Reading a nanobody's interface with a bacterial phosphatase

The starting design is a nanobody that sits against loops and neighbouring helices of its target, a TIGR01244 family phosphatase from Betaproteobacteria.

Target sequence: MNFPHRWLTEKLAIAGQITPNELAEIEQAGIKSVICNRPDGEGGHQQPTAEELRAAAAALNIQFAYLPISPFGGTPAQAIQLGNLMESMPAPMLVFCASGGRSMGLIGLASQLGHKLPT

Starting design: QWQLVESGGGLVQAGGSLRLSCTASGFTFSLLTMGWYRQTAGNEREWVAFITREGNTNYADSVKGRFTISRDNAKNTVYLQMNSLKPEDTAVYYCAATPNPDRTGFGEGAYWGQGTPVTVSS

This is the structural model for those sequences.
């Protein structure tokens, strides 16, 4: 993938904001699921909406979930929601927000609460 | 040295309105992303709304169309106008601020006020 990203496990990656065009690279990397943690409108008009990304993902048979996390960080309930998504959605998966920081923090909390990460 | 002070909470009848204010000090206010959370008894804090330094806004689905977040950089203040209030909106409302949105770690890099209670009676 030719955009900034980081693998936390062999089956779990984090990134900053992705575009609909980058979903083709994500599909070619073998990723089966994408989870969006960035609230719509946070980055203004240049930010792709979750629905634009969902449509592009659907065209490539990539499962898509929208779990928006505010810029102030997630909550334990949101970490449980993310943990449930990571356990039920097909691996490998990519989780993203603006730069990946919120996504990484929420993944860490989900793991601390006992959720298994894709491996 | 930083401080966030909420005001404007209280008791209101269902269908009524309240305006919350949060004044920030010890920061360069124009560089902050500002927001509101709320917490009901026995539950964790829930996101309500935020406004970026650029003025972009976002709302939880439960408050869209009823609540409006705004900011006045000259007064170092963020507002939450709450209209068409419901008993389900009863909570302690917290002001939040961050100079560095998208920081790693749960709750890291965010600053919180002490909260202002809002009660919506039926």
């Amino acid at each position: 993938m030719n955009f900034p990203h980081r693998w936390l496990t062999e089956k779990l990656a984090i990134a900053g904001q992705i575009t609909p065009n980058e979903l083709a690279e994500i599909e070619q990397a073998g990723i089966k699921s994408v989870i969006c943690n960035r609230p719509d409108g946070e980055g203004g008009h240049q930010q792709p909406t979750a629905e634009e990304l969902r449509a592009a993902a659907a065209a490539l048979n990539i499962q898509f979930a929208y779990l928006p996390i505010s810029p102030f960080g997630g909550t334990p309930a949101q970490a449980i929601q993310l943990g449930n998504l990571m356990e039920s959605m097909p691996a490998p998966m990519l989780v993203f927000c603006a730069s990946g920081g919120r996504s990484m923090g929420l993944i860490g909390l989900a793991s601390q609460l006992g959720h298994k990460l894709p491996t | 040295q930083w401080q966030l002070v909420e005001s404007g909470g209280g008791l209101v009848q269902a269908g009524g309105s309240l305006r919350l204010s949060c004044t920030a000090s010890g920061f360069t206010f124009s560089l902050l992303t500002m927001g509101w959370y709320r917490q009901t008894a026995g539950n964790e804090r829930e996101w309500v709304a935020f406004i970026t330094r650029e003025g972009n806004t976002n709302y939880a689905d439960s408050v869209k169309g009823r609540f409006t977040i705004s900011r006045d950089n000259a007064k170092n203040t963020v507002y939450l106008q709450m209209n068409s209030l419901k008993p389900e909106d009863t909570a302690v409302y917290y002001c939040a601020a961050t100079p560095n949105p998208d920081r790693t770690g749960f709750g890291e890099g965010a600053y919180w006020g002490q909260g202002t209670p809002v009660t919506v009676s039926s």

Every structure and every change in binding described here is predicted, not measured. Numbering runs sequentially along each chain and follows no antibody scheme.

The binder's T33, in its first binding loop (CDR1), rests on target P71, while binder Y37, A96, T98 and A110 gather around target F72. CDR2 meets the target loop from P39 to E42, and framework E44 hydrogen-bonds to target T75 and A77. In CDR3, D102 forms a salt bridge with target R102. Each variant makes one swap in the binder and is compared with the incumbent, the best design so far.

Problem: F106L replaces an aromatic ring in CDR3 with a branched aliphatic side chain. How does the variant fare?

Solution: The predicted effect is negative. Binder F106 lies against target G74, T75, P76 and L109, whereas the leucine variant cannot be placed reliably. Leucine is hydrophobic too, so shape may be what matters. The starting design remains the incumbent.

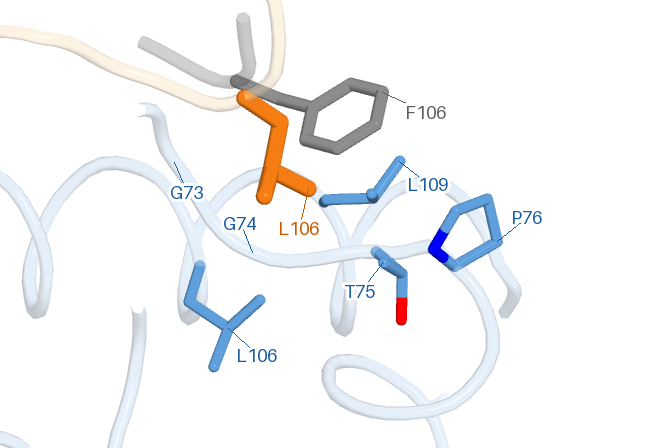
F106L is shown with the old side chain gray, the new one orange, and target G73, G74, T75, P76, L106 and L109 blue. Each close-up shows one of several predicted models, with close polar atoms joined by dashes; the description keeps to bonds found in a majority of the models.

Problem: What happens when M34W puts tryptophan into CDR1?

Solution: This swap has a negative predicted effect. Binder M34 only grazes target F72, and with tryptophan the binding arrangement becomes uncertain. This position usually points into a nanobody's core, so a bulky ring may disturb the fold beneath the interface.

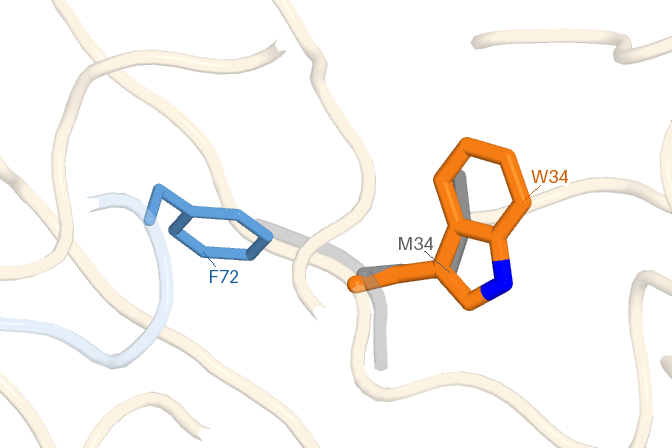
M34W is laid onto the earlier design's pose beside target F72.

Problem: F50H gives CDR2 a smaller, more polar ring. What follows?

Solution: The predicted effect is negative. Binder F50 bridges target loops by touching P39, E42 and P71, and no dependable pose emerges with histidine. Proline rings stack well on aromatic faces, and phenylalanine probably offers them the better surface.

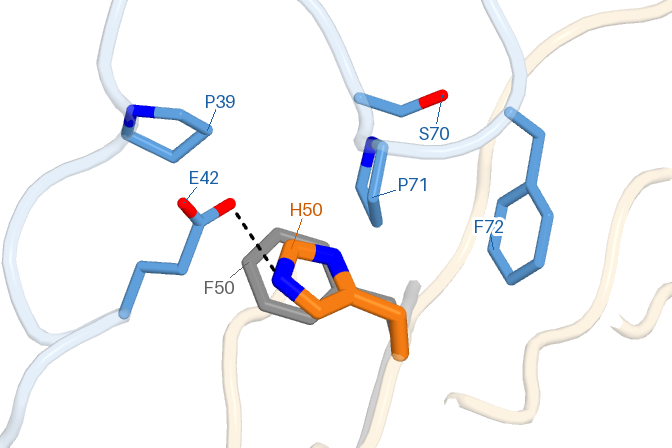
F50H appears with target P39, E42, S70, P71 and F72.

Problem: At the base of CDR3, A97W trades a methyl group for a large double ring. Which way does the prediction move?

Solution: It moves in the negative direction. Binder A97 has only marginal contact with target F72, and the variant's placement is unresolved. Tryptophan may crowd the base of the loop, where binder A96 and T98 meet F72.

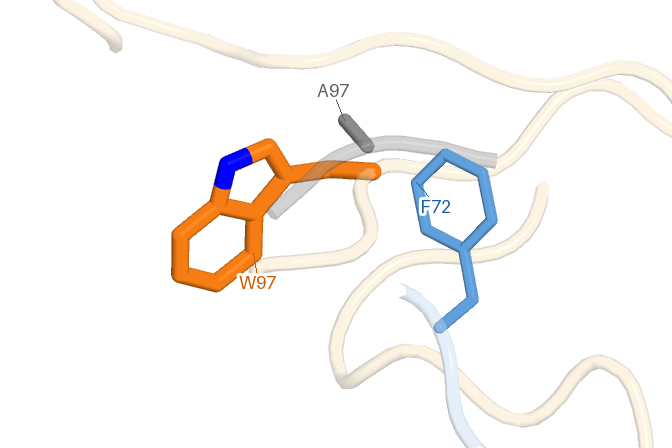
A97W is overlaid on the earlier pose near target F72.

Problem: How does G35E, which adds an acidic side chain at the end of CDR1, compare?

Solution: Its predicted effect is negative. Binder G35 just brushes target F72, and the glutamate variant yields no trustworthy complex. Glycine may leave room for the target's ring, a space where glutamate would bring both bulk and charge.

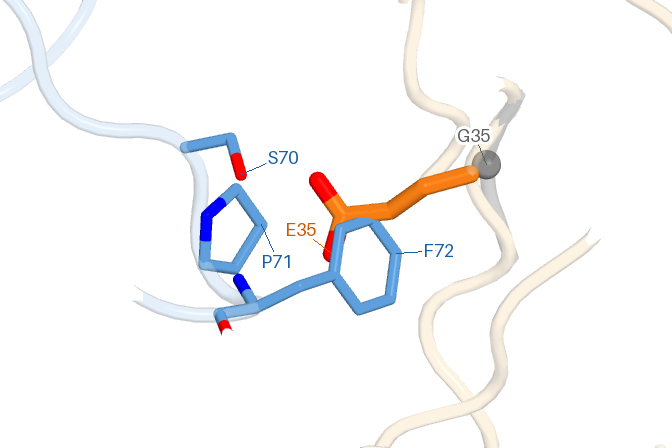
G35E is laid onto the earlier pose with target S70, P71 and F72.

Problem: G35Q puts an uncharged amide at the same position. What is the result?

Solution: Again the predicted effect is negative. Glycine's light contact with target F72 gives way to an uncertain pose. Since glutamine is about the size of glutamate, charge alone cannot explain both results, and crowding is the likelier shared cause.

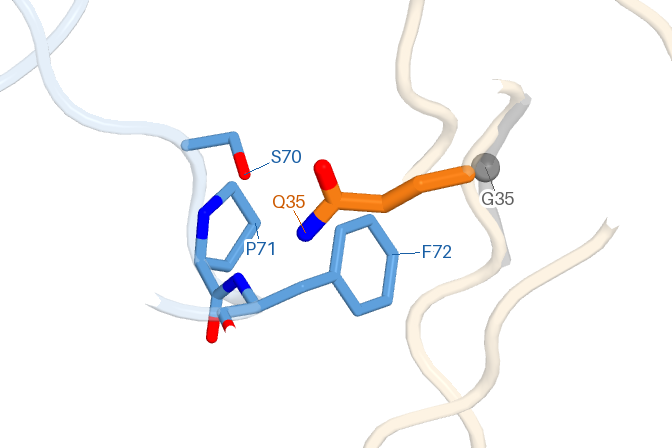
G35Q is superimposed on the earlier pose beside target S70, P71 and F72.

Problem: In CDR3, T98V exchanges a hydroxyl for a methyl group. What does that do?

Solution: The effect on predicted binding is negative. Binder T98 presses against target F72, but the valine variant has no well-defined placement. Valine has a similar shape and should suit an aromatic neighbour, so the contacts do not explain this result.

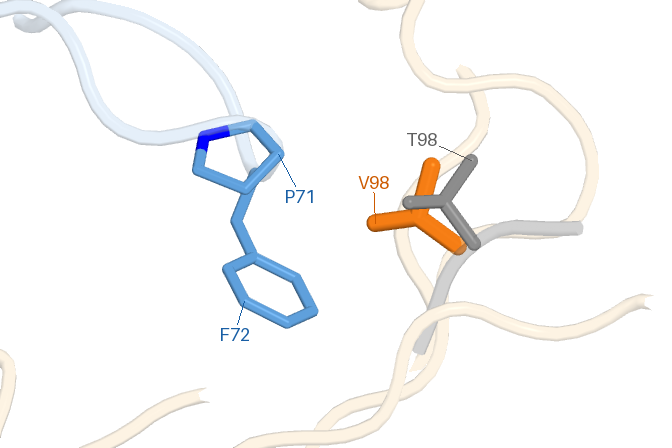
T98V is shown beside target P71 and F72.

Problem: What if F50M replaces the CDR2 ring with a flexible hydrophobic chain?

Solution: The predicted effect is negative, and the starting design is still the incumbent. Phenylalanine's packing against target P39, E42 and P71 has no reliable counterpart with methionine. Taken with F50H, this suggests that the site prefers a side chain both flat and nonpolar.

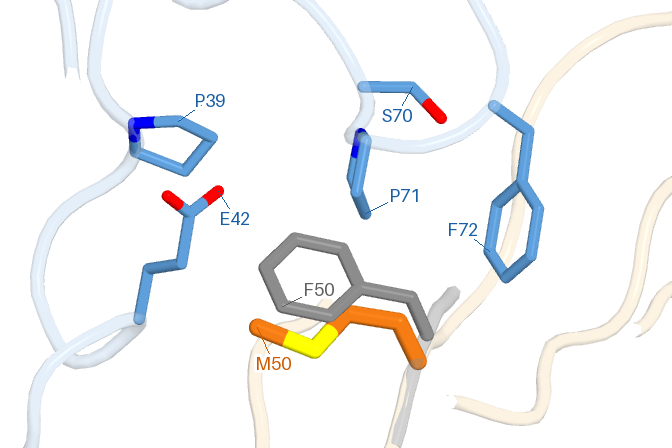
F50M is drawn among target P39, E42, S70, P71 and F72.

Problem: N58S shortens a polar side chain in CDR2. How does it compare?

Solution: The predicted effect is positive. Serine keeps the hydrogen bond that asparagine makes to the backbone of target D40. Elsewhere, binder W47 gains contact with target P39, binder N56 with target G44, and binder F106 with target G105, although F106 leaves target P76 and binder A110 leaves target F72. The shorter side chain may let CDR2 settle closer. This variant becomes the incumbent.

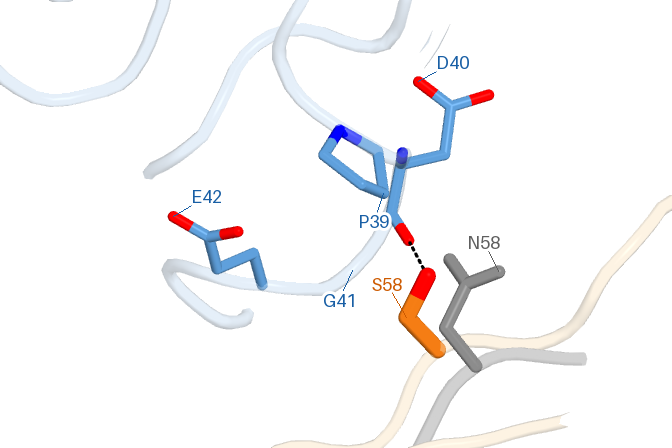
N58S is shown with target P39, D40, G41 and E42.

Problem: F106Q replaces the CDR3 ring with a polar amide. What follows?

Solution: This swap has a positive predicted effect and is carried forward alongside N58S. Before it, binder F106 touches target G105, L106 and L109. Glutamine instead rests on target G101, and binder A110 regains target F72. A slender, polar side chain may fit better at this helix, though the contacts alone do not settle why.

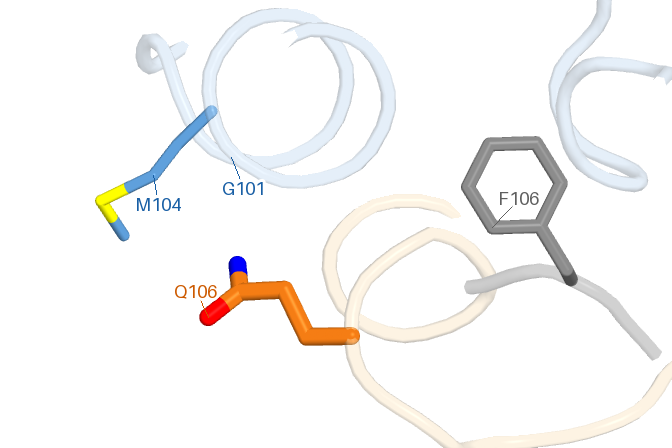
F106Q appears with target G101 and M104, the old binder laid onto the new pose.

Problem: What does F50R do by placing a long, basic side chain in CDR2, near target E42?

Solution: The predicted effect is strongly negative. Binder F50 now covers target P39, E42, S70, P71 and F72, and with arginine no credible arrangement is found. Any attraction to E42 apparently cannot replace a ring lying across this largely nonpolar patch. F50 stays.

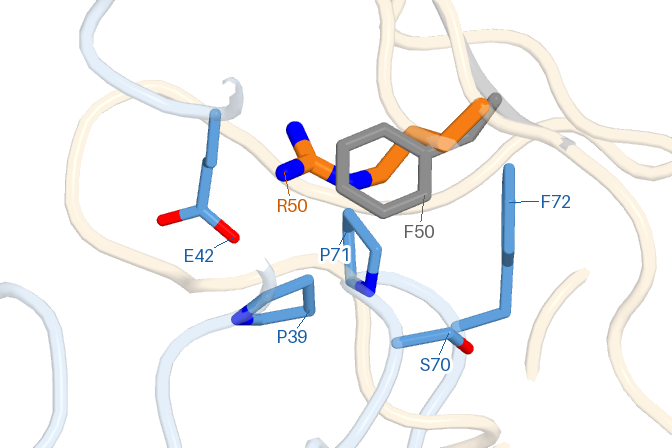
F50R is laid onto the earlier pose among target P39, E42, S70, P71 and F72.

Problem: G35L offers target F72 a hydrophobic neighbour from CDR1. How does it fare?

Solution: A large negative effect is predicted. Binder G35 scarcely meets that ring, and the leucine variant cannot be positioned with confidence. Acidic, neutral polar and hydrophobic replacements all lose to glycine, which points to a need for space or for glycine's backbone freedom.

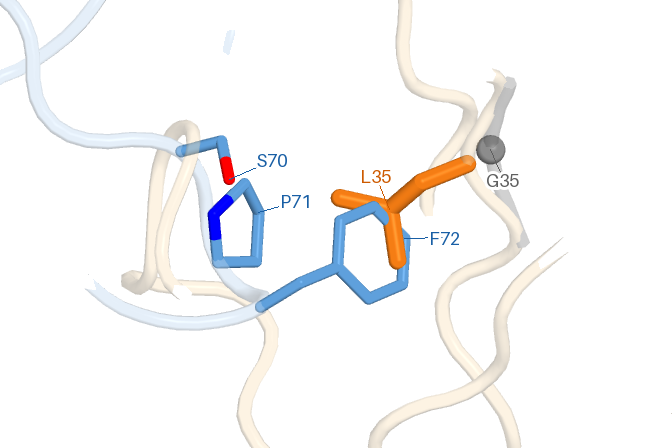
G35L is overlaid on the earlier pose with target S70, P71 and F72.

Problem: S58D turns the CDR2 hydroxyl into a carboxylate. Which way does this go?

Solution: The predicted effect is strongly negative. Binder S58 hydrogen-bonds to the backbone of target D40, while aspartate leaves the pose in doubt. Unlike serine and asparagine, a charged aspartate side chain cannot donate a hydrogen bond, and target D40 and E42 may also repel it. Serine is kept.

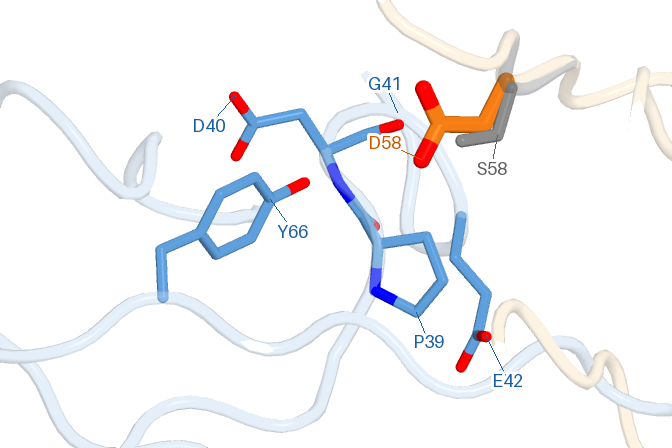
S58D is laid onto the earlier pose with target P39, D40, G41, E42 and Y66.

Problem: Next door in CDR2, T57I makes a polar position hydrophobic. What changes?

Solution: The predicted effect is about neutral, so the incumbent keeps T57. Both side chains leave this residue at the fringe of target D40, G41 and E42. Although its neighbours hydrogen-bond to that loop, this position seems to contribute little.

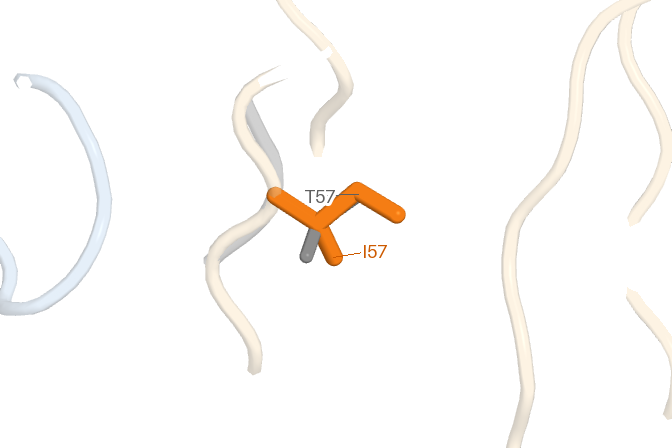
T57I is shown with no target residue close enough to be drawn.

Problem: How does Q106L, trading the CDR3 amide for a hydrocarbon branch, compare with the incumbent?

Solution: Its predicted effect is sharply negative. Binder Q106 sits against target G101, whereas the leucine variant has no convincing placement. Leucine loses to both phenylalanine and glutamine, so polarity alone does not order these residues, and its branched shape may fit poorly. Glutamine stays.

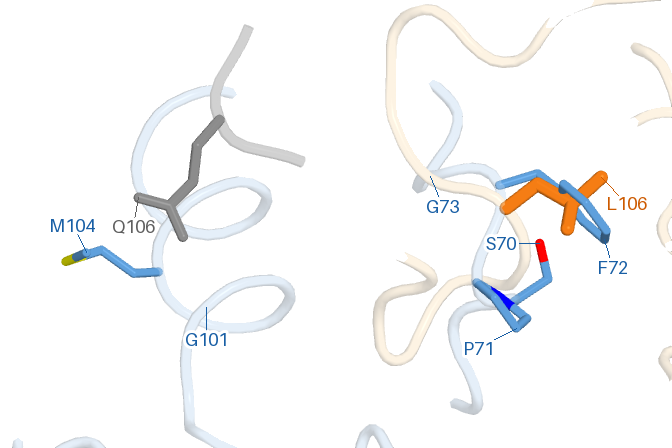
Q106L is overlaid on the earlier pose with target S70, P71, F72, G73, G101 and M104.

Problem: T104G removes a side chain from the middle of CDR3. What is the result?

Solution: The predicted effect is positive, and the swap joins the incumbent. Binder T104 hydrogen-bonds to the backbone of target P71 and G73 and leans on P71 and F72. Glycine merely skims target G73, G101 and R102. Losing contacts does not explain a gain, but glycine may relieve crowding or let the loop turn more easily.

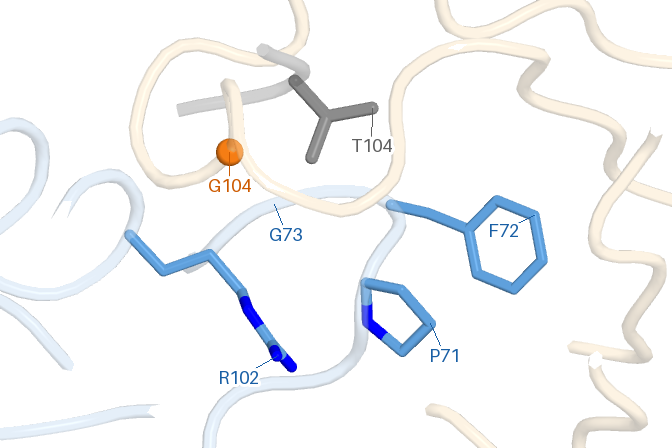
T104G is shown with target P71, F72, G73 and R102.

Problem: What happens when G104L puts a hydrophobic side chain at that CDR3 position?

Solution: The predicted effect is negative, so glycine stays. Leucine, like glycine, only brushes target G101 and R102, and the light contact with G73 disappears. It adds no real packing and, like threonine, may restrict the loop.

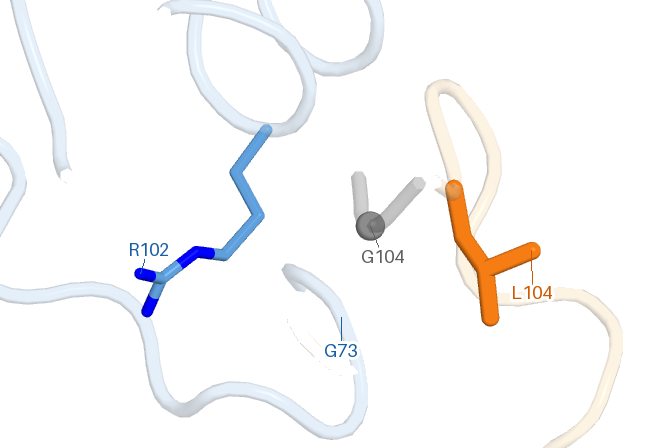
G104L is drawn beside target G73 and R102.

The best design overall carries N58S, F106Q and T104G. Their combined predicted effect is strongly positive relative to the start, and the interface is modelled with confidence.

Final design: QWQLVESGGGLVQAGGSLRLSCTASGFTFSLLTMGWYRQTAGNEREWVAFITREGNTSYADSVKGRFTISRDNAKNTVYLQMNSLKPEDTAVYYCAATPNPDRGGQGEGAYWGQGTPVTVSS

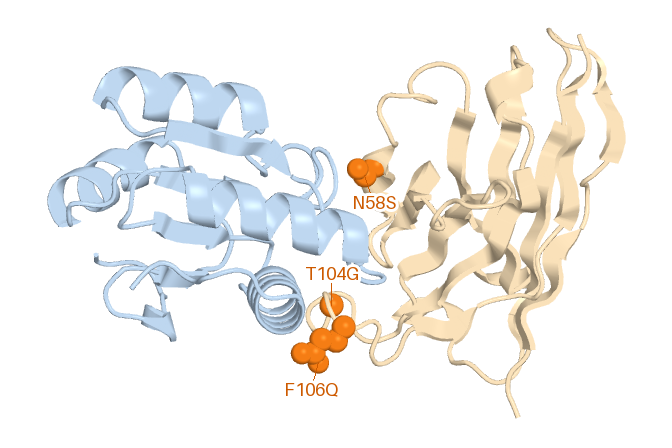
The whole final complex is shown with the target pale blue, the binder pale orange, and side chains that differ from the start as orange spheres.

The predictions favor a binder that cradles target P71 and F72. Binder T33, F50 and P101 meet the proline, while Y37, F50, A96, T98 and W112 surround the phenylalanine. Among the residues tried, binder position 50 prefers a nonpolar aromatic ring, position 98 threonine and position 35 glycine.

Polar contacts surround this centre. Binder N56 and S58 hydrogen-bond to the backbone of the target's acidic loop, with a small, uncharged donor favored at 58. Binder Y37 bonds to target S70, binder E44 to target T75 and A77, and binder D102 pairs with target R102, though no variant tests these residues. In CDR3, the predictions favor glycine at 104 and glutamine at 106, which ends up against target G105.

On the binder, they argue against tryptophan at 34 or 97, added bulk at 35 or 104, valine at 98, an acid at 58, leucine at 106, and giving up the phenylalanine at 50.